# Editing a nanobody against a putative zinc ribbon protein

The target was a putative zinc ribbon domain-containing protein from unclassified Bacteroidota.

Target sequence: MEKQICQSCGITLTEENKGLNADKSQNEEYCHYCFNYGEFTEPKMTLDLQIKKLSEMAISNFNLSEDEALTMAKKTLPKLKRWQH

Starting nanobody: QVQLVETGGGLVQTGGSLRLSCKASGRTSSIFYVGWFRQAPGKERDFVAKINWDLGSTTYADSVKGRFTISRDNASNMVYLLMNNLKPEDTAVYYCAALSLLGGGSKGPNDFAYWGQGTQVTVSS

Computed backbone of the complex, before any changes:
Amino acid sequence: MEKQICQSCGITLTEENKGLNADKSQNEEYCHYCFNYGEFTEPKMTLDLQIKKLSEMAISNFNLSEDEALTMAKKTLPKLKRWQH
Amino acid sequence: QVQLVETGGGLVQTGGSLRLSCKASGRTSSIFYVGWFRQAPGKERDFVAKINWDLGSTTYADSVKGRFTISRDNASNMVYLLMNNLKPEDTAVYYCAALSLLGGGSKGPNDFAYWGQGTQVTVSS
Repeated sequence: MEKQICQSCGITLTEENKGLNADKSQNEEYCHYCFNYGEFTEPKMTLDLQIKKLSEMAISNFNLSEDEALTMAKKTLPKLKRWQH
Repeated sequence: QVQLVETGGGLVQTGGSLRLSCKASGRTSSIFYVGWFRQAPGKERDFVAKINWDLGSTTYADSVKGRFTISRDNASNMVYLLMNNLKPEDTAVYYCAALSLLGGGSKGPNDFAYWGQGTQVTVSS
């Protein structure tokens, strides 16, 4: 089976990390770090802030330049459902 | 997910050469960068080299420029580190790592680096 991706932060969804809907069933689009009991855990998170967080990880942990990190994050995160309106 | 397997480590004399290989498998279309890092006993893990997966552009740590070459073969999902003119200070465990988004797998938010198990390189005097 093709694995699904959290439509907020981009991690691979597993049976263990899926978020929960309001009725406590498993959500098939968002992970539990981003979504719990029918709500986003950080409802004020913005695409710009998520881009910044991903960029900082890439610079710190993978030796990307700032330009490389921003280019990568801006190419990938806006494709996720949460950020597409 | 992306999985990485390193091969090619071993014992080599000063001045010698080794080529490390890294086979990427899984959702390789999600890879943005592949890099080599190394860790000597009692030291922090150091950057060695990276390559942009799609564009092929490379970056090297100053300590290895002119001696090491990173390259890729995207048809076989292989990344190589050719190490020439090896010195005892190059002795370390070498790790292949991928920065992979959107289906590469993760242990939590903002945890998108995937690491191989490492391969030992020992350069004798």

All structures and changes in binding were computed predictions, not laboratory measurements.

## 1. Tyr33Phe+Leu101Phe+Gly105Ser

Tyr33Phe+Leu101Phe+Gly105Ser was predicted to bind far more weakly than the starting design, which remained the current lead. Binder Tyr33 in CDR1 had rested against target Phe62, Leu64 and Glu68. In CDR3, Leu101 had contacted target Leu54, Met72 and Thr76, while Gly105 grazed target Thr12. The variant could not be placed reliably. A rigid ring at 101 may have crowded the target's helices, but the edits could not be separated.

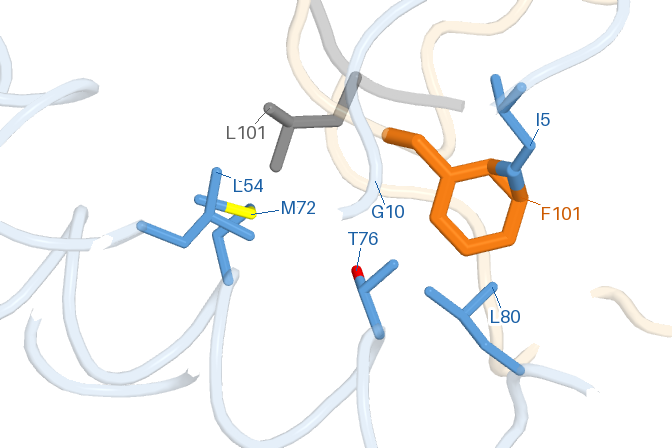
Leu101Phe, with the old side chain gray, the new one orange, and target residues including Leu54, Met72 and Thr76 blue. Dashes in these pictures mark polar contacts in a single prediction; some don't hold up in repeat predictions, and the text doesn't count them.

## 2. Phe112Lys+Tyr114Glu

Phe112Lys+Tyr114Glu, in CDR3, was predicted to improve binding and became the current lead. Phe112 had lain against target Gly10, Ile11, Leu54 and Met57. Lysine kept the Leu54 and Met57 contacts and added a hydrogen bond to the backbone of target Cys9, while binder Leu101 gained contact with target Ala73. A hydrocarbon stem with a polar tip plausibly suited this boundary between helix and loop. Position 114 had no steady contact before or after, though it may have contributed indirectly.

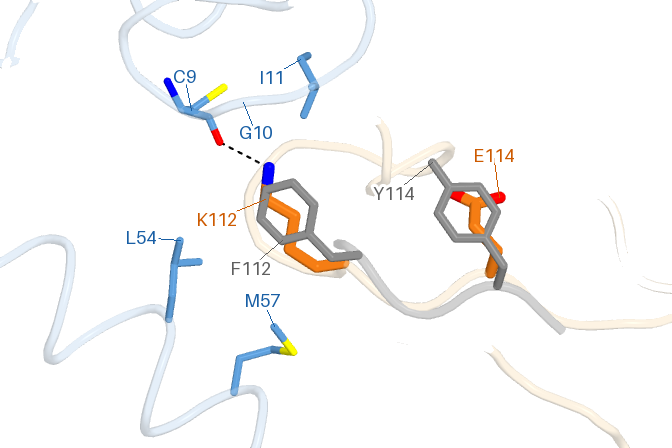
Phe112Lys+Tyr114Glu with target Cys9, Gly10, Ile11, Leu54 and Met57.

## 3. Leu102Ile+Gly104Asp+Asn110Asp

Weaker binding was predicted for Leu102Ile+Gly104Asp+Asn110Asp, and these CDR3 edits were dropped. Leu102 had reached target Ile5, Thr76 and Leu80, whereas isoleucine kept only Ile5. Neighbouring Leu101 lost target Met72 and Ala73, although the backbone of Gly105 gained a hydrogen bond to target Asn17. The aspartates, like their predecessors, only skimmed the target, so isoleucine's branching close to the backbone seemed the likelier cause.

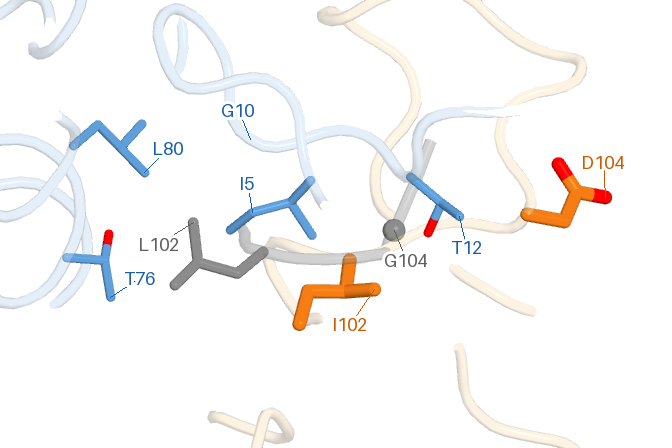
Leu102Ile+Gly104Asp with target Ile5, Thr12, Thr76 and Leu80.

## 4. Phe32Trp+Gly103Met

Phe32Trp+Gly103Met was predicted to be severely damaging and was discarded. Phe32 in CDR1 had leaned on target Met72 and Lys75. Gly103 in CDR3 had used its backbone to hydrogen-bond to target Thr12 and the backbone of target Gly10. Such a close approach may leave little room for a side chain, but with no dependable pose for the variant, neither edit could be singled out.

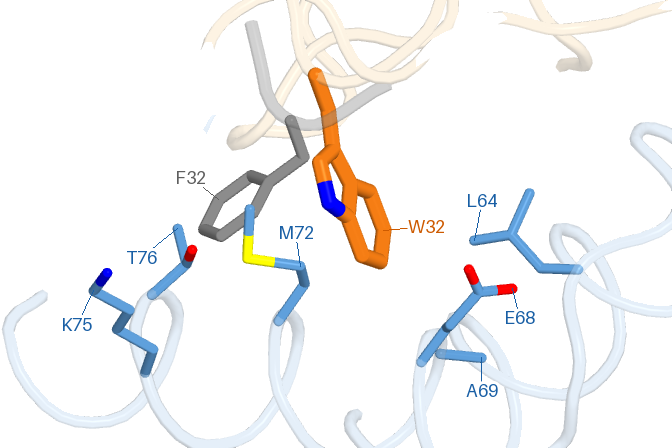
Phe32Trp with target Glu68, Met72 and Lys75.

## 5. Leu101Lys+Gly103Val+Gly105Ala

With Leu101Lys+Gly103Val+Gly105Ala, predicted binding fell sharply, and the current lead stood. No trustworthy complex emerged. Lysine put a charge where leucine had met target Met72, Ala73 and Thr76, and valine added bulk where Gly103 had paired with the target's loop. Either could have been costly. Gly105 had only brushed target Ile11.

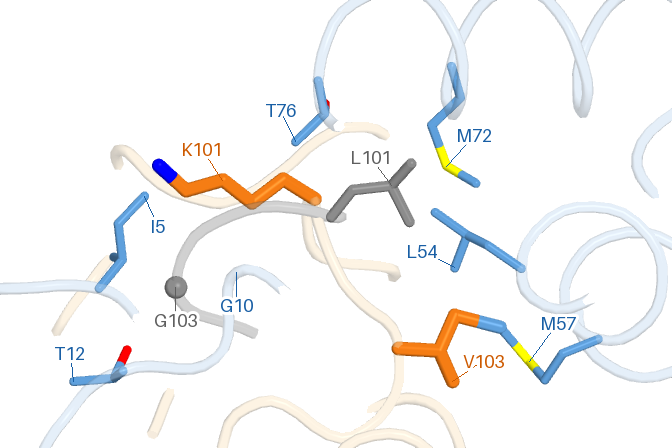
Leu101Lys+Gly103Val with target Gly10, Thr12, Met72 and Thr76.

## 6. Gly103Leu+Pro109Gln

Gly103Leu+Pro109Gln was predicted to impair binding greatly and was not kept. Its pose was uncertain. Leucine may have obstructed the backbone pairing with target Gly10, while glutamine replaced a rigid CDR3 proline that had sat against target Cys9 and target Tyr33.

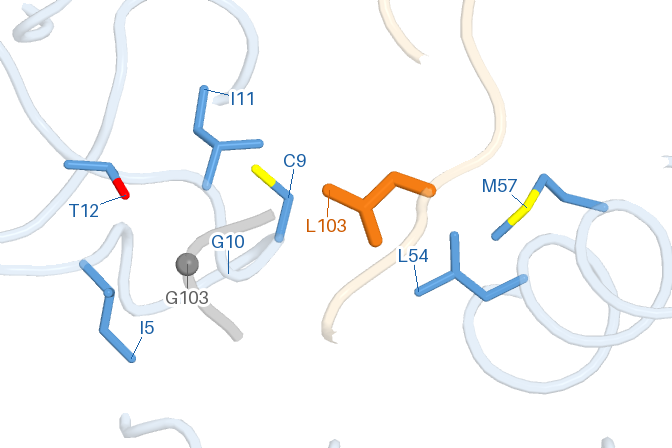
Gly103Leu, laid onto the earlier design's pose, with target Gly10, Ile11 and Thr12.

## 7. Leu102Ser+Gly103Ile+Lys112Asp

The variant Leu102Ser+Gly103Ile+Lys112Asp was predicted to bind much more weakly and was set aside. Without a reliable pose, only the old contacts offered clues. Serine was probably too small and polar to bridge target Ile5, Thr76 and Leu80, and isoleucine replaced the closely fitted glycine. Aspartate lacked both lysine's long stem and its ability to donate a hydrogen bond to target Cys9.

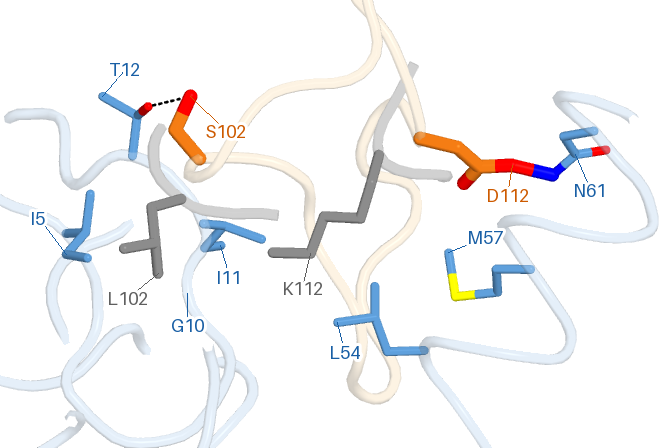
Leu102Ser+Lys112Asp with target Ile5, Gly10, Leu54 and Met57.

## 8. Leu101Ser+Gly103Glu+Asn110Gly

Leu101Ser+Gly103Glu+Asn110Gly was predicted to be highly damaging, leaving the current lead in place. The new contacts could not be assigned. Asn110 had made only glancing contact with target Lys53 and Met57, so lost hydrophobic packing at 101 or crowding at 103 seemed more plausible causes.

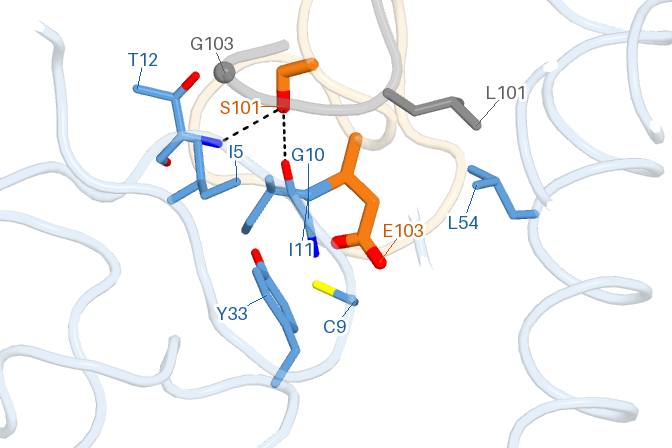
Leu101Ser+Gly103Glu with target Gly10, Thr12 and Leu54.

## 9. Leu55Gly

Leu55Gly was predicted to be tolerated, with binding essentially unchanged, and was not carried forward. Neither residue at this CDR2 position engaged the target consistently, so removing the side chain presumably cost the interface little.

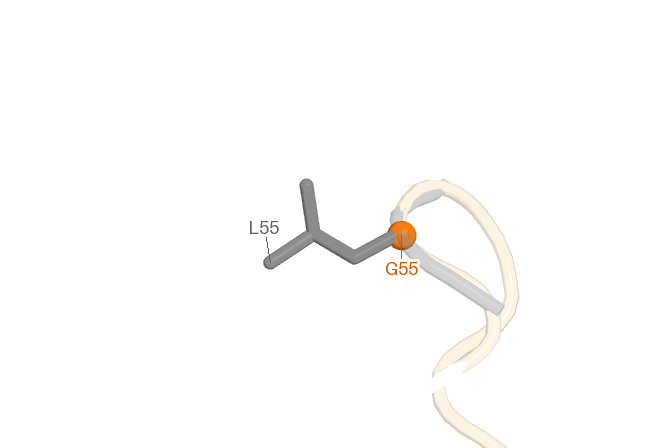
Leu55Gly, with no target residue near enough to be drawn.

## 10. Tyr33Phe

On its own, Tyr33Phe was predicted to impair binding, so tyrosine stayed. The ring still met target Phe62, Leu64 and Glu68. Elsewhere, binder Phe32 lost target Lys75 and binder Asn110 gained target Lys53. The hydroxyl apparently mattered, but the contacts did not show why.

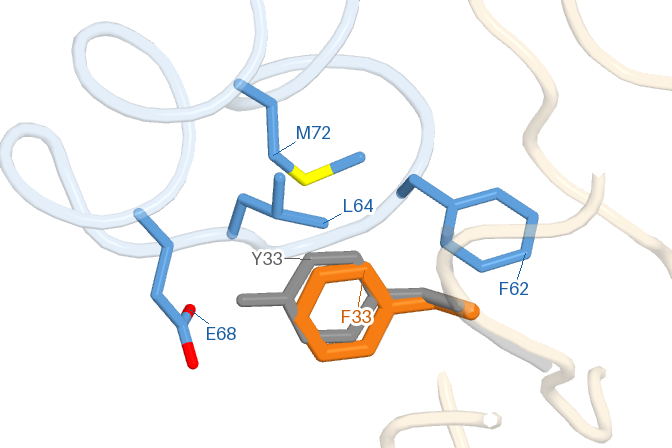
Binder Tyr33Phe with target Phe62, Leu64, Glu68 and Met72.

## 11. Gly35Ser

The Gly35Ser variant was predicted to bind more weakly and was dropped. Glycine and serine at this CDR1 position each only grazed target Phe62, but binder Tyr33 lost its packing against that ring. Even a small side chain may have disturbed the fit around it.

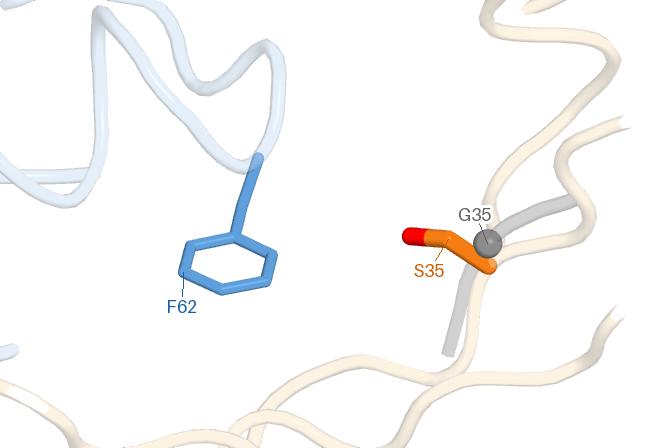
Gly35Ser with target Phe62.

## 12. Arg27Gln+Asp54Glu+Thr58Ala

Arg27Gln+Asp54Glu+Thr58Ala was predicted to be advantageous and became the current lead. Arg27 in CDR1 had scarcely reached target Lys3 and Ile5. Glutamine settled against target Glu2 and hydrogen-bonded to target Thr12 and the backbone of Lys3, while binder Tyr33 lost contact with target Glu68. A neutral amide, both donor and acceptor, may have suited this loop better than a positive charge near a lysine. CDR2 positions 54 and 58 had no persistent contacts before or after, but a contribution from them could not be excluded.

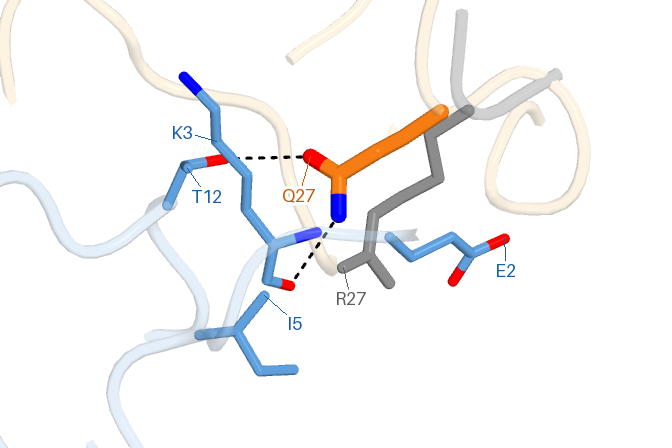
Arg27Gln with target Glu2, Lys3, Ile5 and Thr12.

## 13. Phe32Asp

Tighter binding was predicted for Phe32Asp, making it the current lead. Aspartate kept the contact with target Met72 but gave up that with target Lys75, which now formed a salt bridge with binder Glu54, inherited from the previous variant. Replacing the ring with a small acid may have freed the lysine and made its surroundings more favorable.

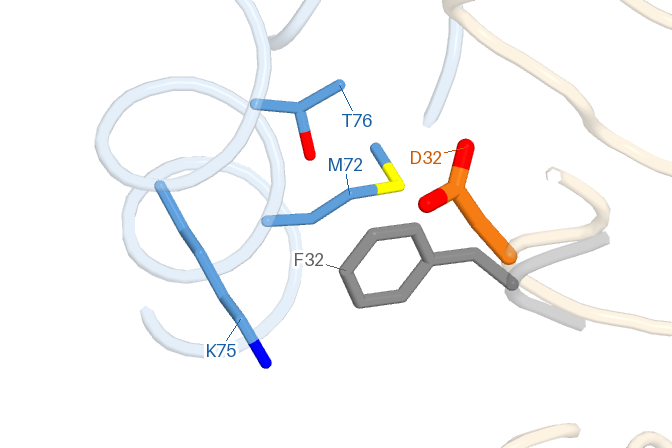
Phe32Asp with target Met72, Lys75 and Thr76.

## 14. Leu101Tyr+Gly108Met

Leu101Tyr+Gly108Met was predicted to weaken binding greatly and was rejected. Tyrosine kept leucine's contacts with target Leu54, Met72, Ala73 and Thr76, reached target Ala58 and hydrogen-bonded to the backbone of target Ala69. Position 108 stayed at the fringe of target Ile11 and Tyr33.

Binder residues 105 to 107 gained backbone hydrogen bonds, but Gln27 and Ser29 lost their bonds to target Lys3 and Glu2, and binder Tyr33 lost target Met72. The enlarged CDR3 may have made its new contacts at CDR1's expense.

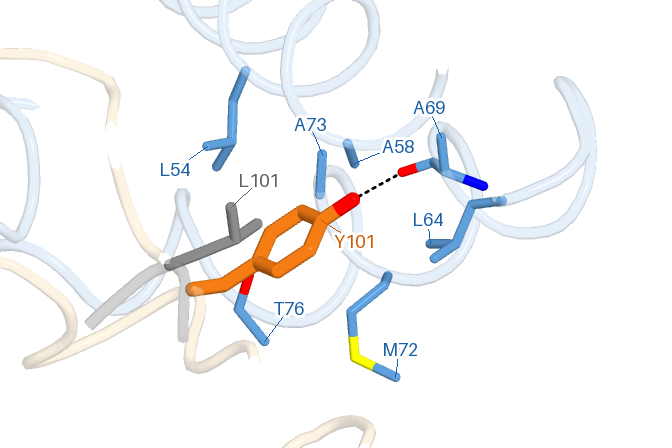
Leu101Tyr with target Leu54, Ala58, Ala69, Met72 and Thr76.

## 15. Gly103Met

Gly103Met alone was predicted to be severely damaging, and glycine was retained. Methionine merely brushed target Gly10 and Ile11, and the backbone hydrogen bonds to target Gly10 and Thr12 disappeared. So did the bonds from binder Gln1, Gln27 and Ser29 to target Thr12, Lys3 and Glu2, respectively. The side chain probably pushed the target's N-terminal loop away, an explanation consistent with every earlier variant that replaced Gly103.

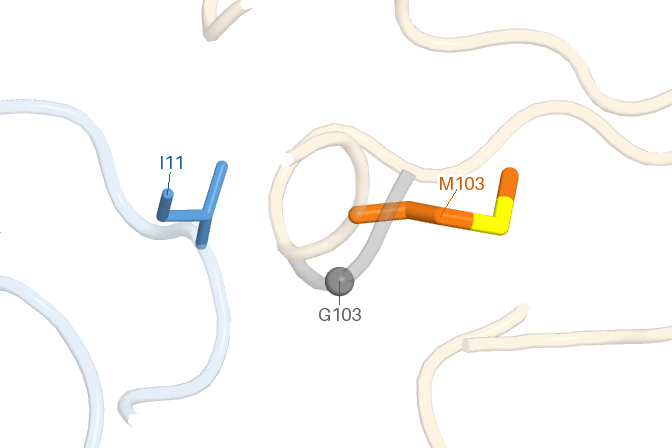
Gly103Met with target Ile11, the old binder laid onto the new pose.

## 16. Leu102Trp+Gly105Trp

Far weaker binding was predicted for Leu102Trp+Gly105Trp, which was not adopted. Trp102 kept target Ile5 and Thr76 but lost Leu80. Trp105 packed against target Ile11, which glycine had only skimmed, and binder Asp32 gained a salt bridge with target Lys75. However, binder Gln1, Gln27 and Ser29 again lost their hydrogen bonds, suggesting that the added bulk unseated the target's N-terminal loop.

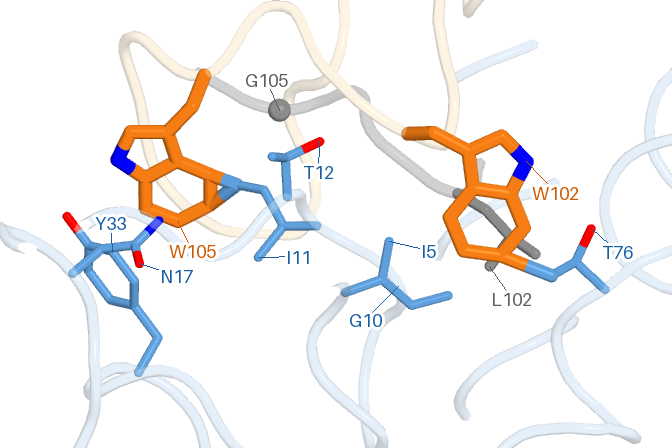
Leu102Trp+Gly105Trp with target Ile5, Ile11, Thr12 and Thr76.

## The final design and what the target favors

The best design was variant 13, carrying Arg27Gln+Phe32Asp+Asp54Glu+Thr58Ala+Phe112Lys+Tyr114Glu. It was predicted to bind far more tightly than the start, through a confidently modelled interface.

Final sequence: QVQLVETGGGLVQTGGSLRLSCKASGQTSSIDYVGWFRQAPGKERDFVAKINWELGSATYADSVKGRFTISRDNASNMVYLLMNNLKPEDTAVYYCAALSLLGGGSKGPNDKAEWGQGTQVTVSS

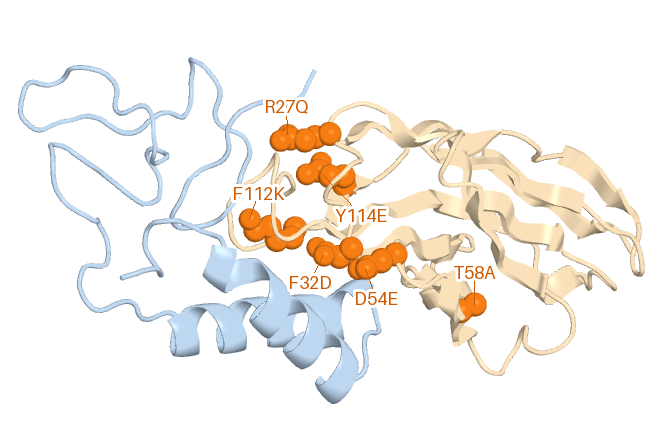
The final complex, with the target pale blue, the binder pale orange and side chains that differ from the start as orange spheres.

The predictions favored a hydrophobic centre. Binder Tyr33, Phe37, Ala97, Leu99 and Ala113 gathered around target Phe62, with tyrosine preferred to phenylalanine at 33 and glycine to serine at 35. Leu101 and Leu102 covered the surface around target Thr76, and Gly103 paired with the target's backbone at Gly10.

Around that centre, the favored binders carried polar side chains: lysine at 112 reaching target Cys9, glutamine at 27 on the target's N-terminal loop, and acids at 32 and 54 near target Lys75. Of these edits, only Phe32Asp was tested alone. Binder Lys50, never edited, supplied a salt bridge to target Glu68.

The predictions argued most clearly against a side chain at 103. They also disfavored every variant that replaced Leu101 or Leu102, though those edits always came with others, and bulky CDR3 changes that gained local contacts while costing CDR1 its hydrogen bonds.